# Nanobody recognition of a DUF1905 domain-containing protein

The target was a DUF1905 domain-containing protein from Actinomycetes.

Target sequence: MTHDASARSVDDEDDFEEFTFRARLQSDSDNAGAWTVVVWPGSYELLGSRMPVKVAGTVDDMPVSTSVLPFGDGAHMLPLRADVRRRLAARGTHLGDEVAVRLHRR

Starting nanobody, numbered sequentially along the chain: QWQLVESGGGLVQAGGSLRLSCTASGFINGIFPIGWYRQTAGNEREWVAFISSSGLIKYADSVKGRFTISRDNAKNTVYLQMNSLKPEDTAVYYCAALPKSDTEEVHWGQGTPVTVSS

Computed backbone of the complex, before any changes:
């Protein structure tokens, strides 16, 4: 059974939707070992969900495949593993810097 | 392989308290983020509370001040202490964990029902 097509961002296969946004890299707390995250504002509306959603895509062209997690205030957070953070830092992108995020449901 | 198991649900009068447990069992490595969610009949699940791997805690506005999430790493258990319960807290409560791997999915428990009578 096929699903409906999205009106915003579709390719030839319909039902595929790619989301793009810019967000700052931030820490989920001040504690050592804290996750690096980006917050996706308005994502509850864009995704039509207040649940974890499986996603894949890129952060500044670096591949990610994970879930975005509900974060309150209509937003999800995208957690980034330490290796992704280190690779961004090696390219000159640190906490507080803006990154370009491209995601699709997987 | 590992599992999440919720417990502690039941029937309680409005104003009462319950403590839910979410225990991770089987072969697991490390500490990972765990969230609590709930689902009422005819509705989608909604997020309730979250505790990160580093101990960051977040709550949905509807439960702030009444619910407290905590973690006992020695028992691989996360708790949801629910106080001042209201009939609108009636739901099936689920815990869910996000492993630290980009390639792993969010893992769900089977749920524990909570009924709050007026």
């Amino acid at each position: 059974m096929t699903h409906d097509a999205s009106a915003r961002s579709v390719d030839d296969e319909d039902d595929f939707e790619e989301f793009t946004f810019r967000a700052r890299l931030q820490s989920d707390s001040d504690n050592a070992g804290a996750w690096t995250v980006v917050v996706w504002p308005g994502s509850y509306e864009l995704l039509g969900s207040r649940m974890p959603v499986k996603v894949a895509g890129t952060v500044d062209d670096m591949p990610v495949s994970t879930s975005v997690l509900p974060f309150g205030d209509g937003a999800h957070m995208l957690p980034l593993r330490a290796d992704v953070r280190r690779r961004l830092a090696a390219r000159g992108t640190h906490l507080g810097d803006e990154v370009a995020v491209r995601l699709h449901r997987r | 392989q590992w599992q999440l198991v919720e417990s502690g649900g039941g029937l309680v009068q409005a104003g009462g308290s319950l403590r839910l447990s979410c225990t991770a069992s089987g072969f697991i490595n490390g500490i990972f983020p765990i969230g609590w969610y709930r689902q009422t009949a005819g509705n989608e699940r909604e997020w309730v509370a979250f505790i990160s791997s580093s101990g960051l805690i977040k709550y949905a506005d509807s439960v702030k001040g009444r619910f407290t999430i905590s973690r006992d790493n020695a028992k691989n258990t996360v708790y949801l202490q629910m106080n001042s319960l209201k009939p609108e807290d009636t739901a099936v409560y689920y815990c869910a964990a996000l492993p630290k791997s980009d390639t792993e999915e969010v893992h769900w428990g089977q749920g524990t029902p909570v009924t709050v009578s007026s």

All structures and binding outcomes here are computed predictions, with no measurements behind them.

## The CDR loops and target Asp28, Trp35 and Phe71

The first variant carried S54R in CDR2, where Ser54 hydrogen-bonded to target Asp28, Ser29 and Asn31 and touched Ala34. Once S54R was in the sequence, predicted affinity was lower than at the start. The variant could not be placed reliably, but arginine may have been too bulky beside this target loop.

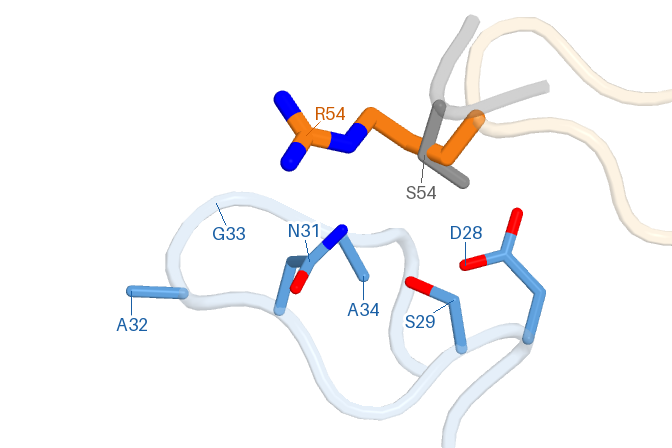
S54R beside target Asp28, Ser29 and Asn31, with the old side chain gray, the new one orange and target residues blue. Dashes in these pictures mark polar contacts in a single prediction; the discussion ignores those that don't recur across predictions.

K58W changed a CDR2 lysine lying against target Phe71, and D102L a CDR3 aspartate against target Arg81. The pair seemed to leave predicted affinity far below that of the starting design. No dependable pose emerged, so contacts could not explain the loss.

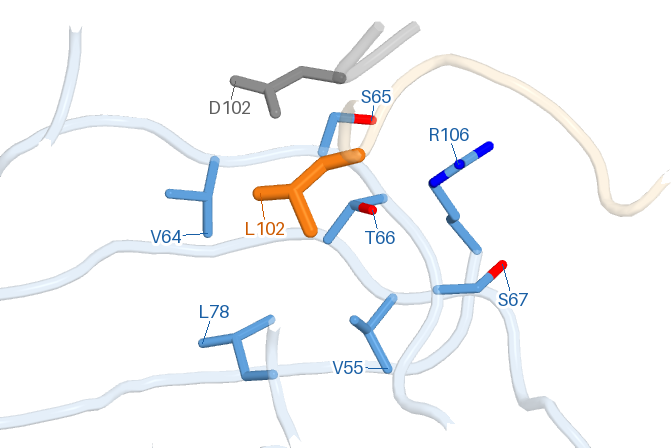
D102L, laid onto the earlier design's pose, near target Ser65, Thr66 and Ser67.

P33F replaced a CDR1 proline that rested on target Trp35. The binder bearing it was predicted to engage the target far more tightly and became the best design so far. Phe33 reached target Leu69 and Met77, probably covering a nonpolar patch beyond proline's reach. Elsewhere, binder Phe32 met target Pro79, and binder Thr103 gained hydrogen bonds to target Thr66.

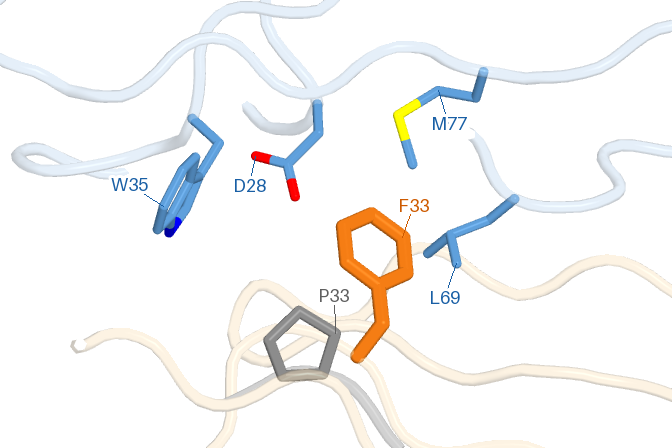
P33F among target Trp35, Leu69 and Met77.

F32I altered the adjacent CDR1 residue, which touched target Trp35 and Pro79, while D102G removed a side chain that only grazed target Arg81. With both applied, predicted binding was roughly maintained, and neither was kept. Ile32 preserved the same contacts, suggesting that an aliphatic group could serve there. Gly102 made no lasting contact, and binder Thr103 lost its hydrogen bonds to target Thr66 and Ser67.

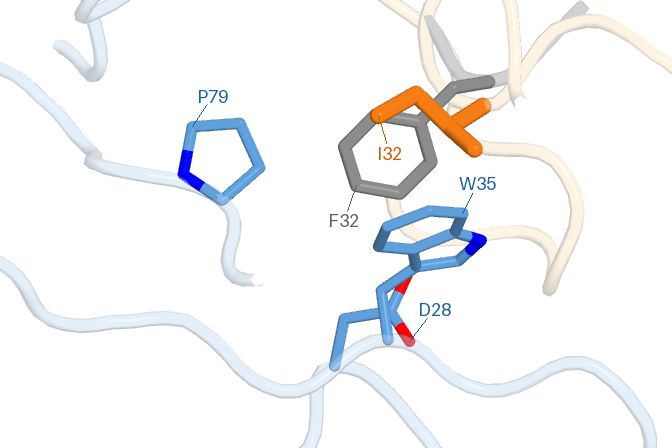
F32I beside target Trp35 and Pro79.

## The target strand at Ser65 to Ser67 and the wider interface

K58R, T103I and E105Y came together. Binder Lys58 lay against target Phe71. In CDR3, Thr103 hydrogen-bonded to target Thr66 and Ser67 and touched Arg81, while Glu105 merely brushed target Lys54 and Ser67. The changes made predicted binding stronger, and all three were carried forward.

Arg58 stayed against target Phe71, hydrogen-bonded to its backbone and formed a salt bridge with target Asp73. Ile103 retained the backbone bonds to the strand and nestled against target Thr66 and Arg81, and Tyr105 lay along target Lys54 and hydrogen-bonded to it. Both charge pairing and closer packing may have helped, but no single change could be credited.

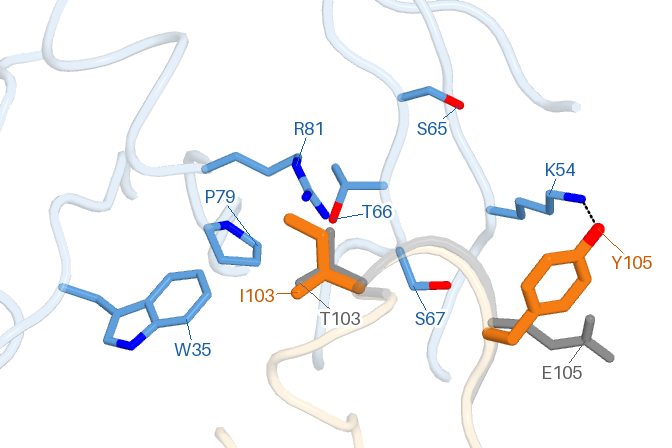
T103I and E105Y with target Lys54, Thr66, Ser67 and Arg81.

F50V and S54I both fell in CDR2, where Phe50 touched target Phe71 and Ser54 bonded to the target's Asp28 loop. Once they were in the sequence, computed affinity was far lower than for the best design so far. Val50 scarcely reached target Pro70, and Ile54 lay against target Ser27, Asp28, Trp35 and Val37 without serine's hydrogen bonds. Lost aromatic packing, lost polar contacts or both could have been responsible.

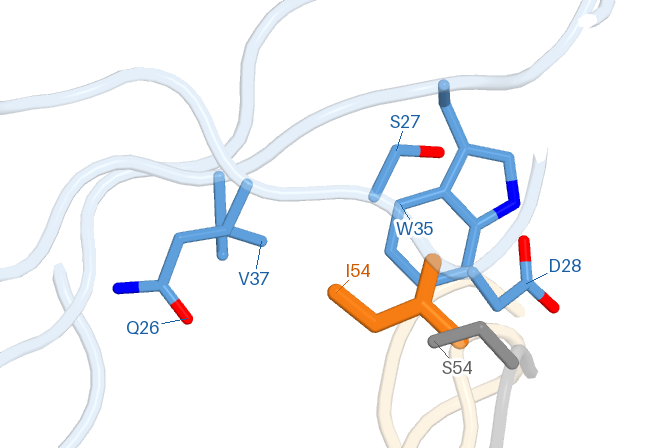
S54I near target Ser27, Asp28, Trp35 and Val37, with the old binder laid onto the new pose.

I103S and V106N changed two CDR3 residues: Ile103, on the target strand, and Val106, against target Pro52. Together they appeared to leave predicted affinity lower. Ser103 still touched target Thr66 but lacked the backbone bonds, and Asn106 found no steady partner. New salt bridges elsewhere apparently did not make up for the lost strand pairing and nonpolar contact.

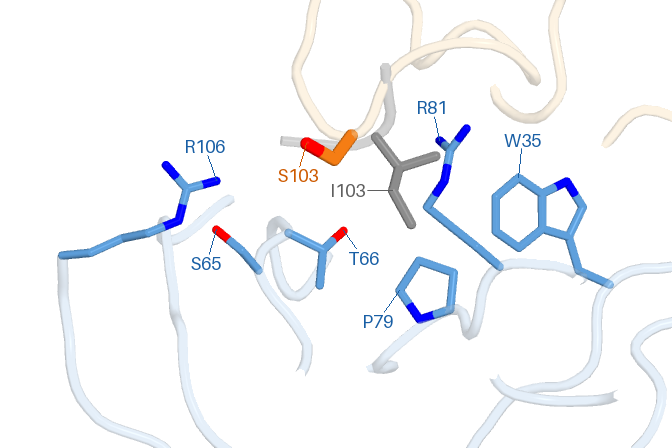
I103S near target Thr66, Pro79 and Arg81.

I103D and V106H replaced the same residues, again at the target strand and Pro52. The binder bearing them was predicted to hold the target less tightly than the best design so far. Asp103 formed a salt bridge with target Arg81 and kept the backbone bond to Thr66, but lost the one to Ser67, while His106 made no stable contact. Both variants suggested a preference for nonpolar side chains at one or both positions.

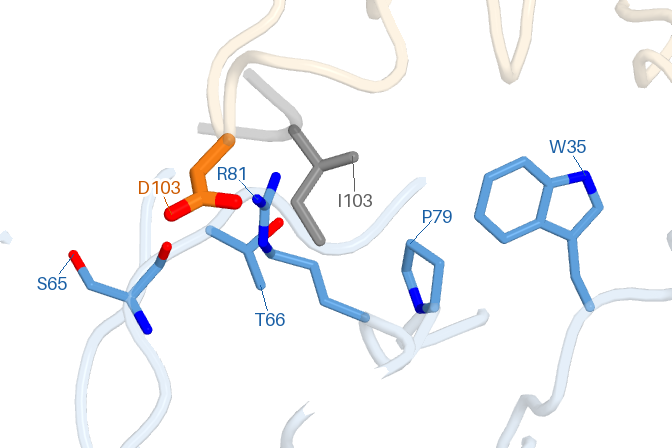
I103D near target Trp35, Thr66 and Arg81.

F33E changed the binder's contact with target Leu69 and Met77, and Y105P its contact with target Lys54. With these applied, modelled binding was greatly reduced. Glu33 touched only Leu69, Pro105 had no steady partner, and binder Ile103 lost its backbone bonds to the strand. A charge on a nonpolar patch was probably costly, and proline may have distorted CDR3.

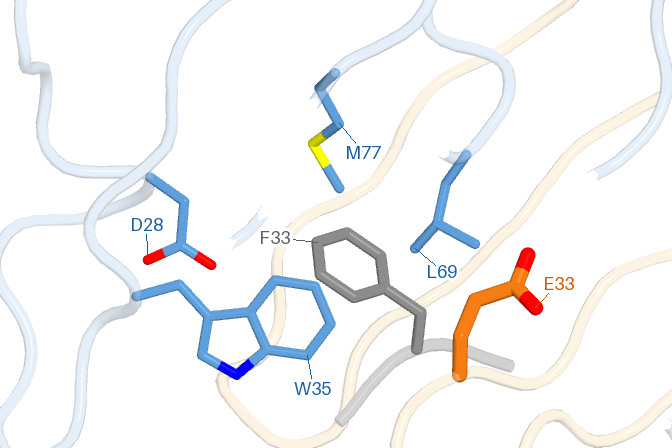
F33E beside target Leu69 and Met77.

## The target's Asp28 loop, Arg81 and Arg106

The next variant combined S54T, S101T and E104A. Binder Ser54 bonded to the Asp28 loop, while in CDR3, Ser101 grazed target Arg81 and Glu104 hydrogen-bonded to target Ser65 and Ser67. The combination made predicted binding weaker. Thr54 bonded only to target Asp28, Thr101 made no lasting contact, and Ala104 lost target Ser65 while keeping the backbone bond to Ser67. The thinner hydrogen-bond network was a plausible cause.

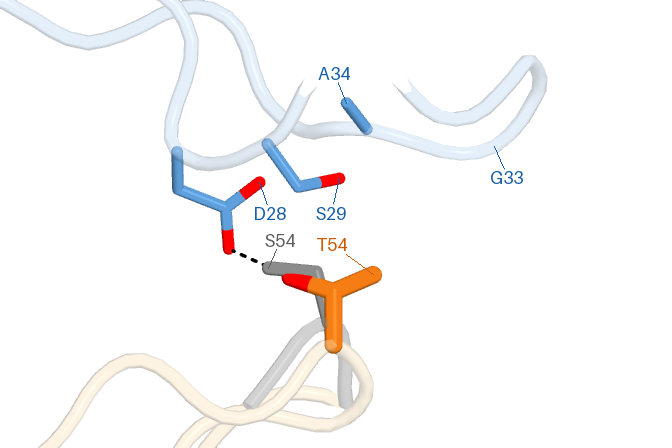
S54T beside target Asp28, Ser29 and Ala34.

F33L altered the residue covering target Leu69 and Met77, and S54G removed the side chain bonded to target Asp28 and Ser29. Once both were in the sequence, predicted affinity was higher, and this became the best design so far. Leu33 kept the Leu69 contact, binder Phe32 reached Met77, and Gly54 held Asp28 and Ser29 through backbone hydrogen bonds. Binder Ser52 also settled against target Asp28, and binder Lys100 gained a backbone bond to target Arg81. Glycine may have let CDR2 sit closer, although its effect was not separated from leucine's.

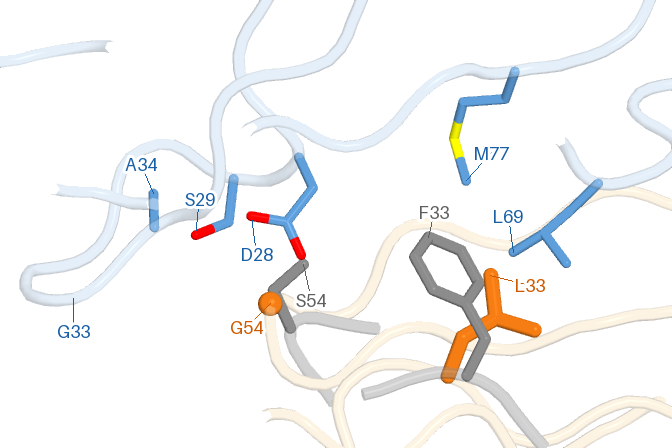
S54G and F33L with target Asp28, Ser29, Leu69 and Met77.

S52L, S101Y and E104N followed. Binder Ser52 hydrogen-bonded to target Asp28, and binder Ser101 now had a backbone bond to target Arg81. Binder Glu104 contacted the strand and formed a salt bridge with target Arg106. These changes seemed to leave computed affinity far lower. Leu52 touched target Asp28 and Met77 without a hydrogen bond, Tyr101 only skimmed Arg81, and Asn104 left the strand, hydrogen-bonding to Arg106. Binder Ile103 also lost its pairing with target Ser67, so weakened polar anchoring in both loops was a likely cause.

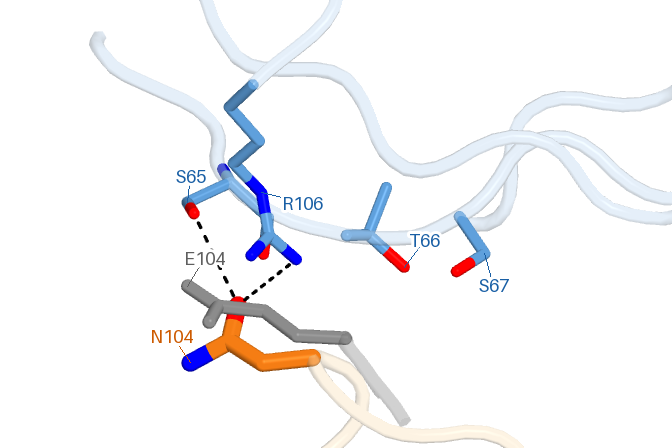
E104N near target Ser65, Ser67 and Arg106.

G54E alone replaced the glycine whose backbone bonds held target Asp28 and Ser29. The binder bearing it was expected to engage the target less tightly than the best design so far. Glu54 made backbone bonds to target Ser29 and Asn31 and lay against Asp28, Gly33 and Ala34, while binder Ser52 lost its close fit with Asp28. Crowding, perhaps with repulsion between the acidic side chains, could account for this.

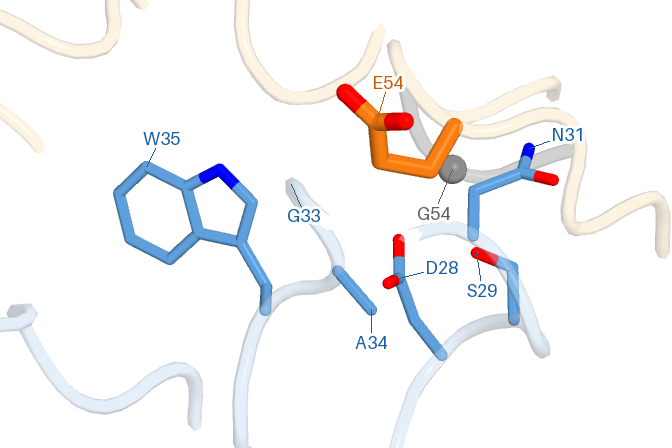
G54E among target Asp28, Ser29, Asn31 and Ala34.

L56V shortened a CDR2 leucine that leaned on target Asp28 and paired with it backbone to backbone. With this applied, predicted binding was reduced. Val56 touched target Asp28 and Ser29, but the pairing was gone, as were the backbone bonds from CDR3 to target Arg81. Branching next to the main chain may have disturbed the pairing geometry.

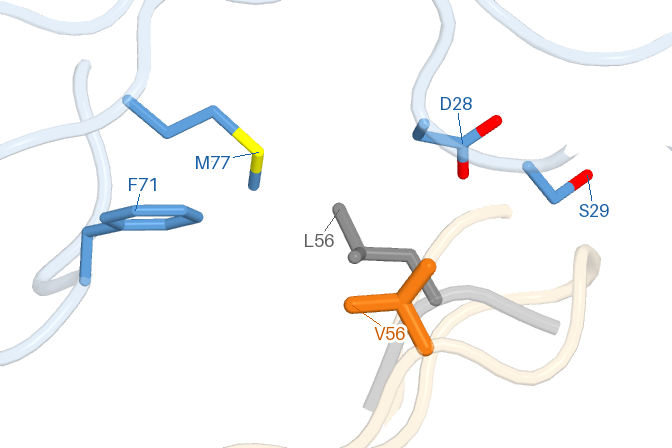
L56V near target Asp28, Ser29 and Phe71.

G54A and S101L changed binder residues with backbone bonds to the target's Asp28 loop and Arg81, respectively. They made modelled binding weaker. Ala54 bonded to target Ser29 and Asn31 and touched Ala34 but lost Asp28, and Leu101 hardly reached Arg81. Even a methyl group at position 54 may have shifted CDR2, though S101L could equally have contributed.

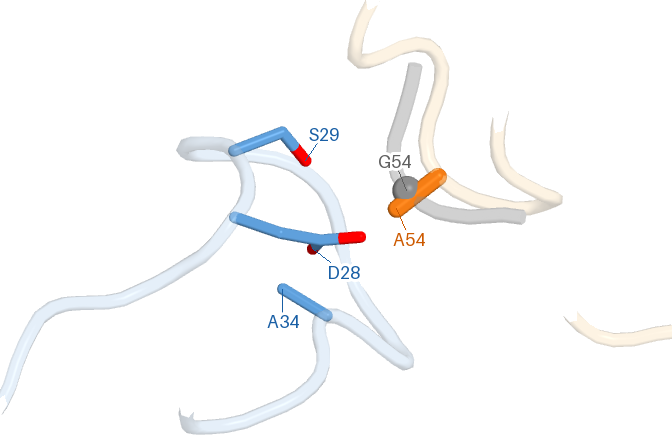
G54A beside target Asp28, Ser29 and Ala34.

E104D shortened the binder glutamate that spanned target Ser65, Thr66, Ser67 and Arg106. It appeared to leave predicted affinity lower. Asp104 kept the salt bridge to Arg106 and the contact with Thr66, but lost the hydrogen bonds to Ser65 and Ser67. Because the charge was unchanged, glutamate's extra reach was probably what mattered.

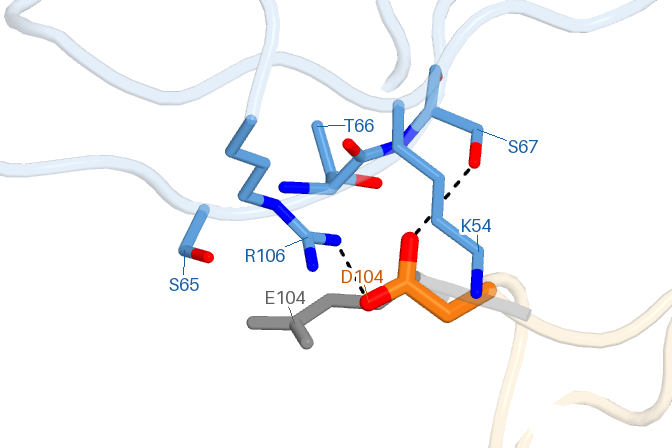
E104D with target Ser65, Thr66, Ser67 and Arg106.

G54T and E104T replaced the glycine at the target's Asp28 loop and the glutamate linking its strand to Arg106. Together they seemed to leave predicted affinity far lower. Thr54 hydrogen-bonded to target Asp28, Ser29 and Asn31, yet binder Ser52 again lost its close fit. Thr104 kept target Thr66 and Ser67 but gave up Ser65 and the salt bridge. Added bulk in CDR2 and lost charge in CDR3 may have compounded each other.

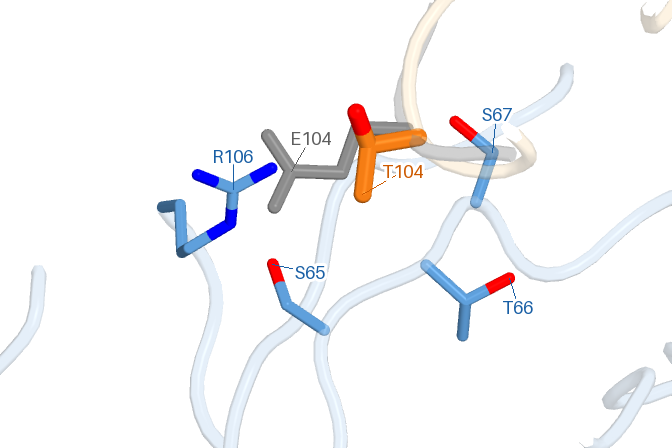
E104T beside target Ser65, Thr66 and Arg106.

## The interface as a whole

The best design overall was the variant that introduced F33L and S54G. It differed from the start by P33L, S54G, K58R, T103I and E105Y, and was predicted to bind far more strongly.

Final nanobody: QWQLVESGGGLVQAGGSLRLSCTASGFINGIFLIGWYRQTAGNEREWVAFISSGGLIRYADSVKGRFTISRDNAKNTVYLQMNSLKPEDTAVYYCAALPKSDIEYVHWGQGTPVTVSS

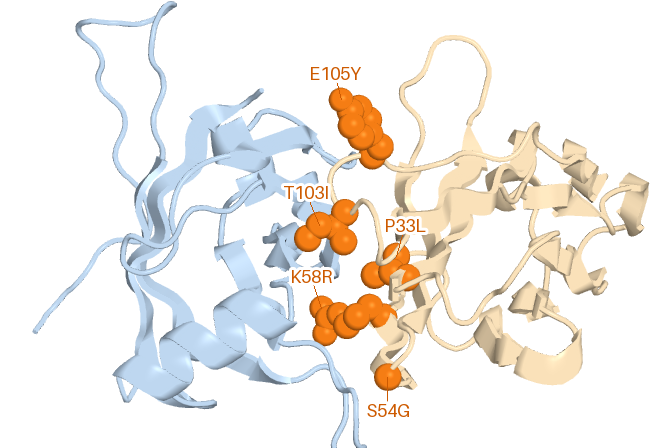
The final complex, with the target pale blue, the binder pale orange and side chains that differ from the start as orange spheres.

The predictions favored a nonpolar residue, leucine or phenylalanine, at binder position 33 against target Leu69, with phenylalanine or isoleucine at 32 over target Trp35 and Pro79. In CDR2 they favored a close approach to target Asp28 through Ser52, Gly54 and Leu56, with Arg58 reaching target Phe71 and Asp73. In CDR3 the preferred set was Ile103 paired with the target strand, a full-length glutamate at 104 reaching target Ser65 and Arg106, Tyr105 against target Lys54, and Val106 against target Pro52. Binder framework residues Tyr37, Trp47 and Trp108, never varied, together covered target Met51, Pro52 and Pro70.

The predictions disfavored long, charged side chains at binder position 54, valine at 56 and a shorter acid at 104, each tested alone. Combined changes argued less directly against charge at 33, a small residue at 50, bulk at 52 or 101, polar replacements at 103 and 106, and proline at 105. Overall, they favored covering the target's nonpolar patches while preserving the backbone hydrogen bonds to its loop and strand.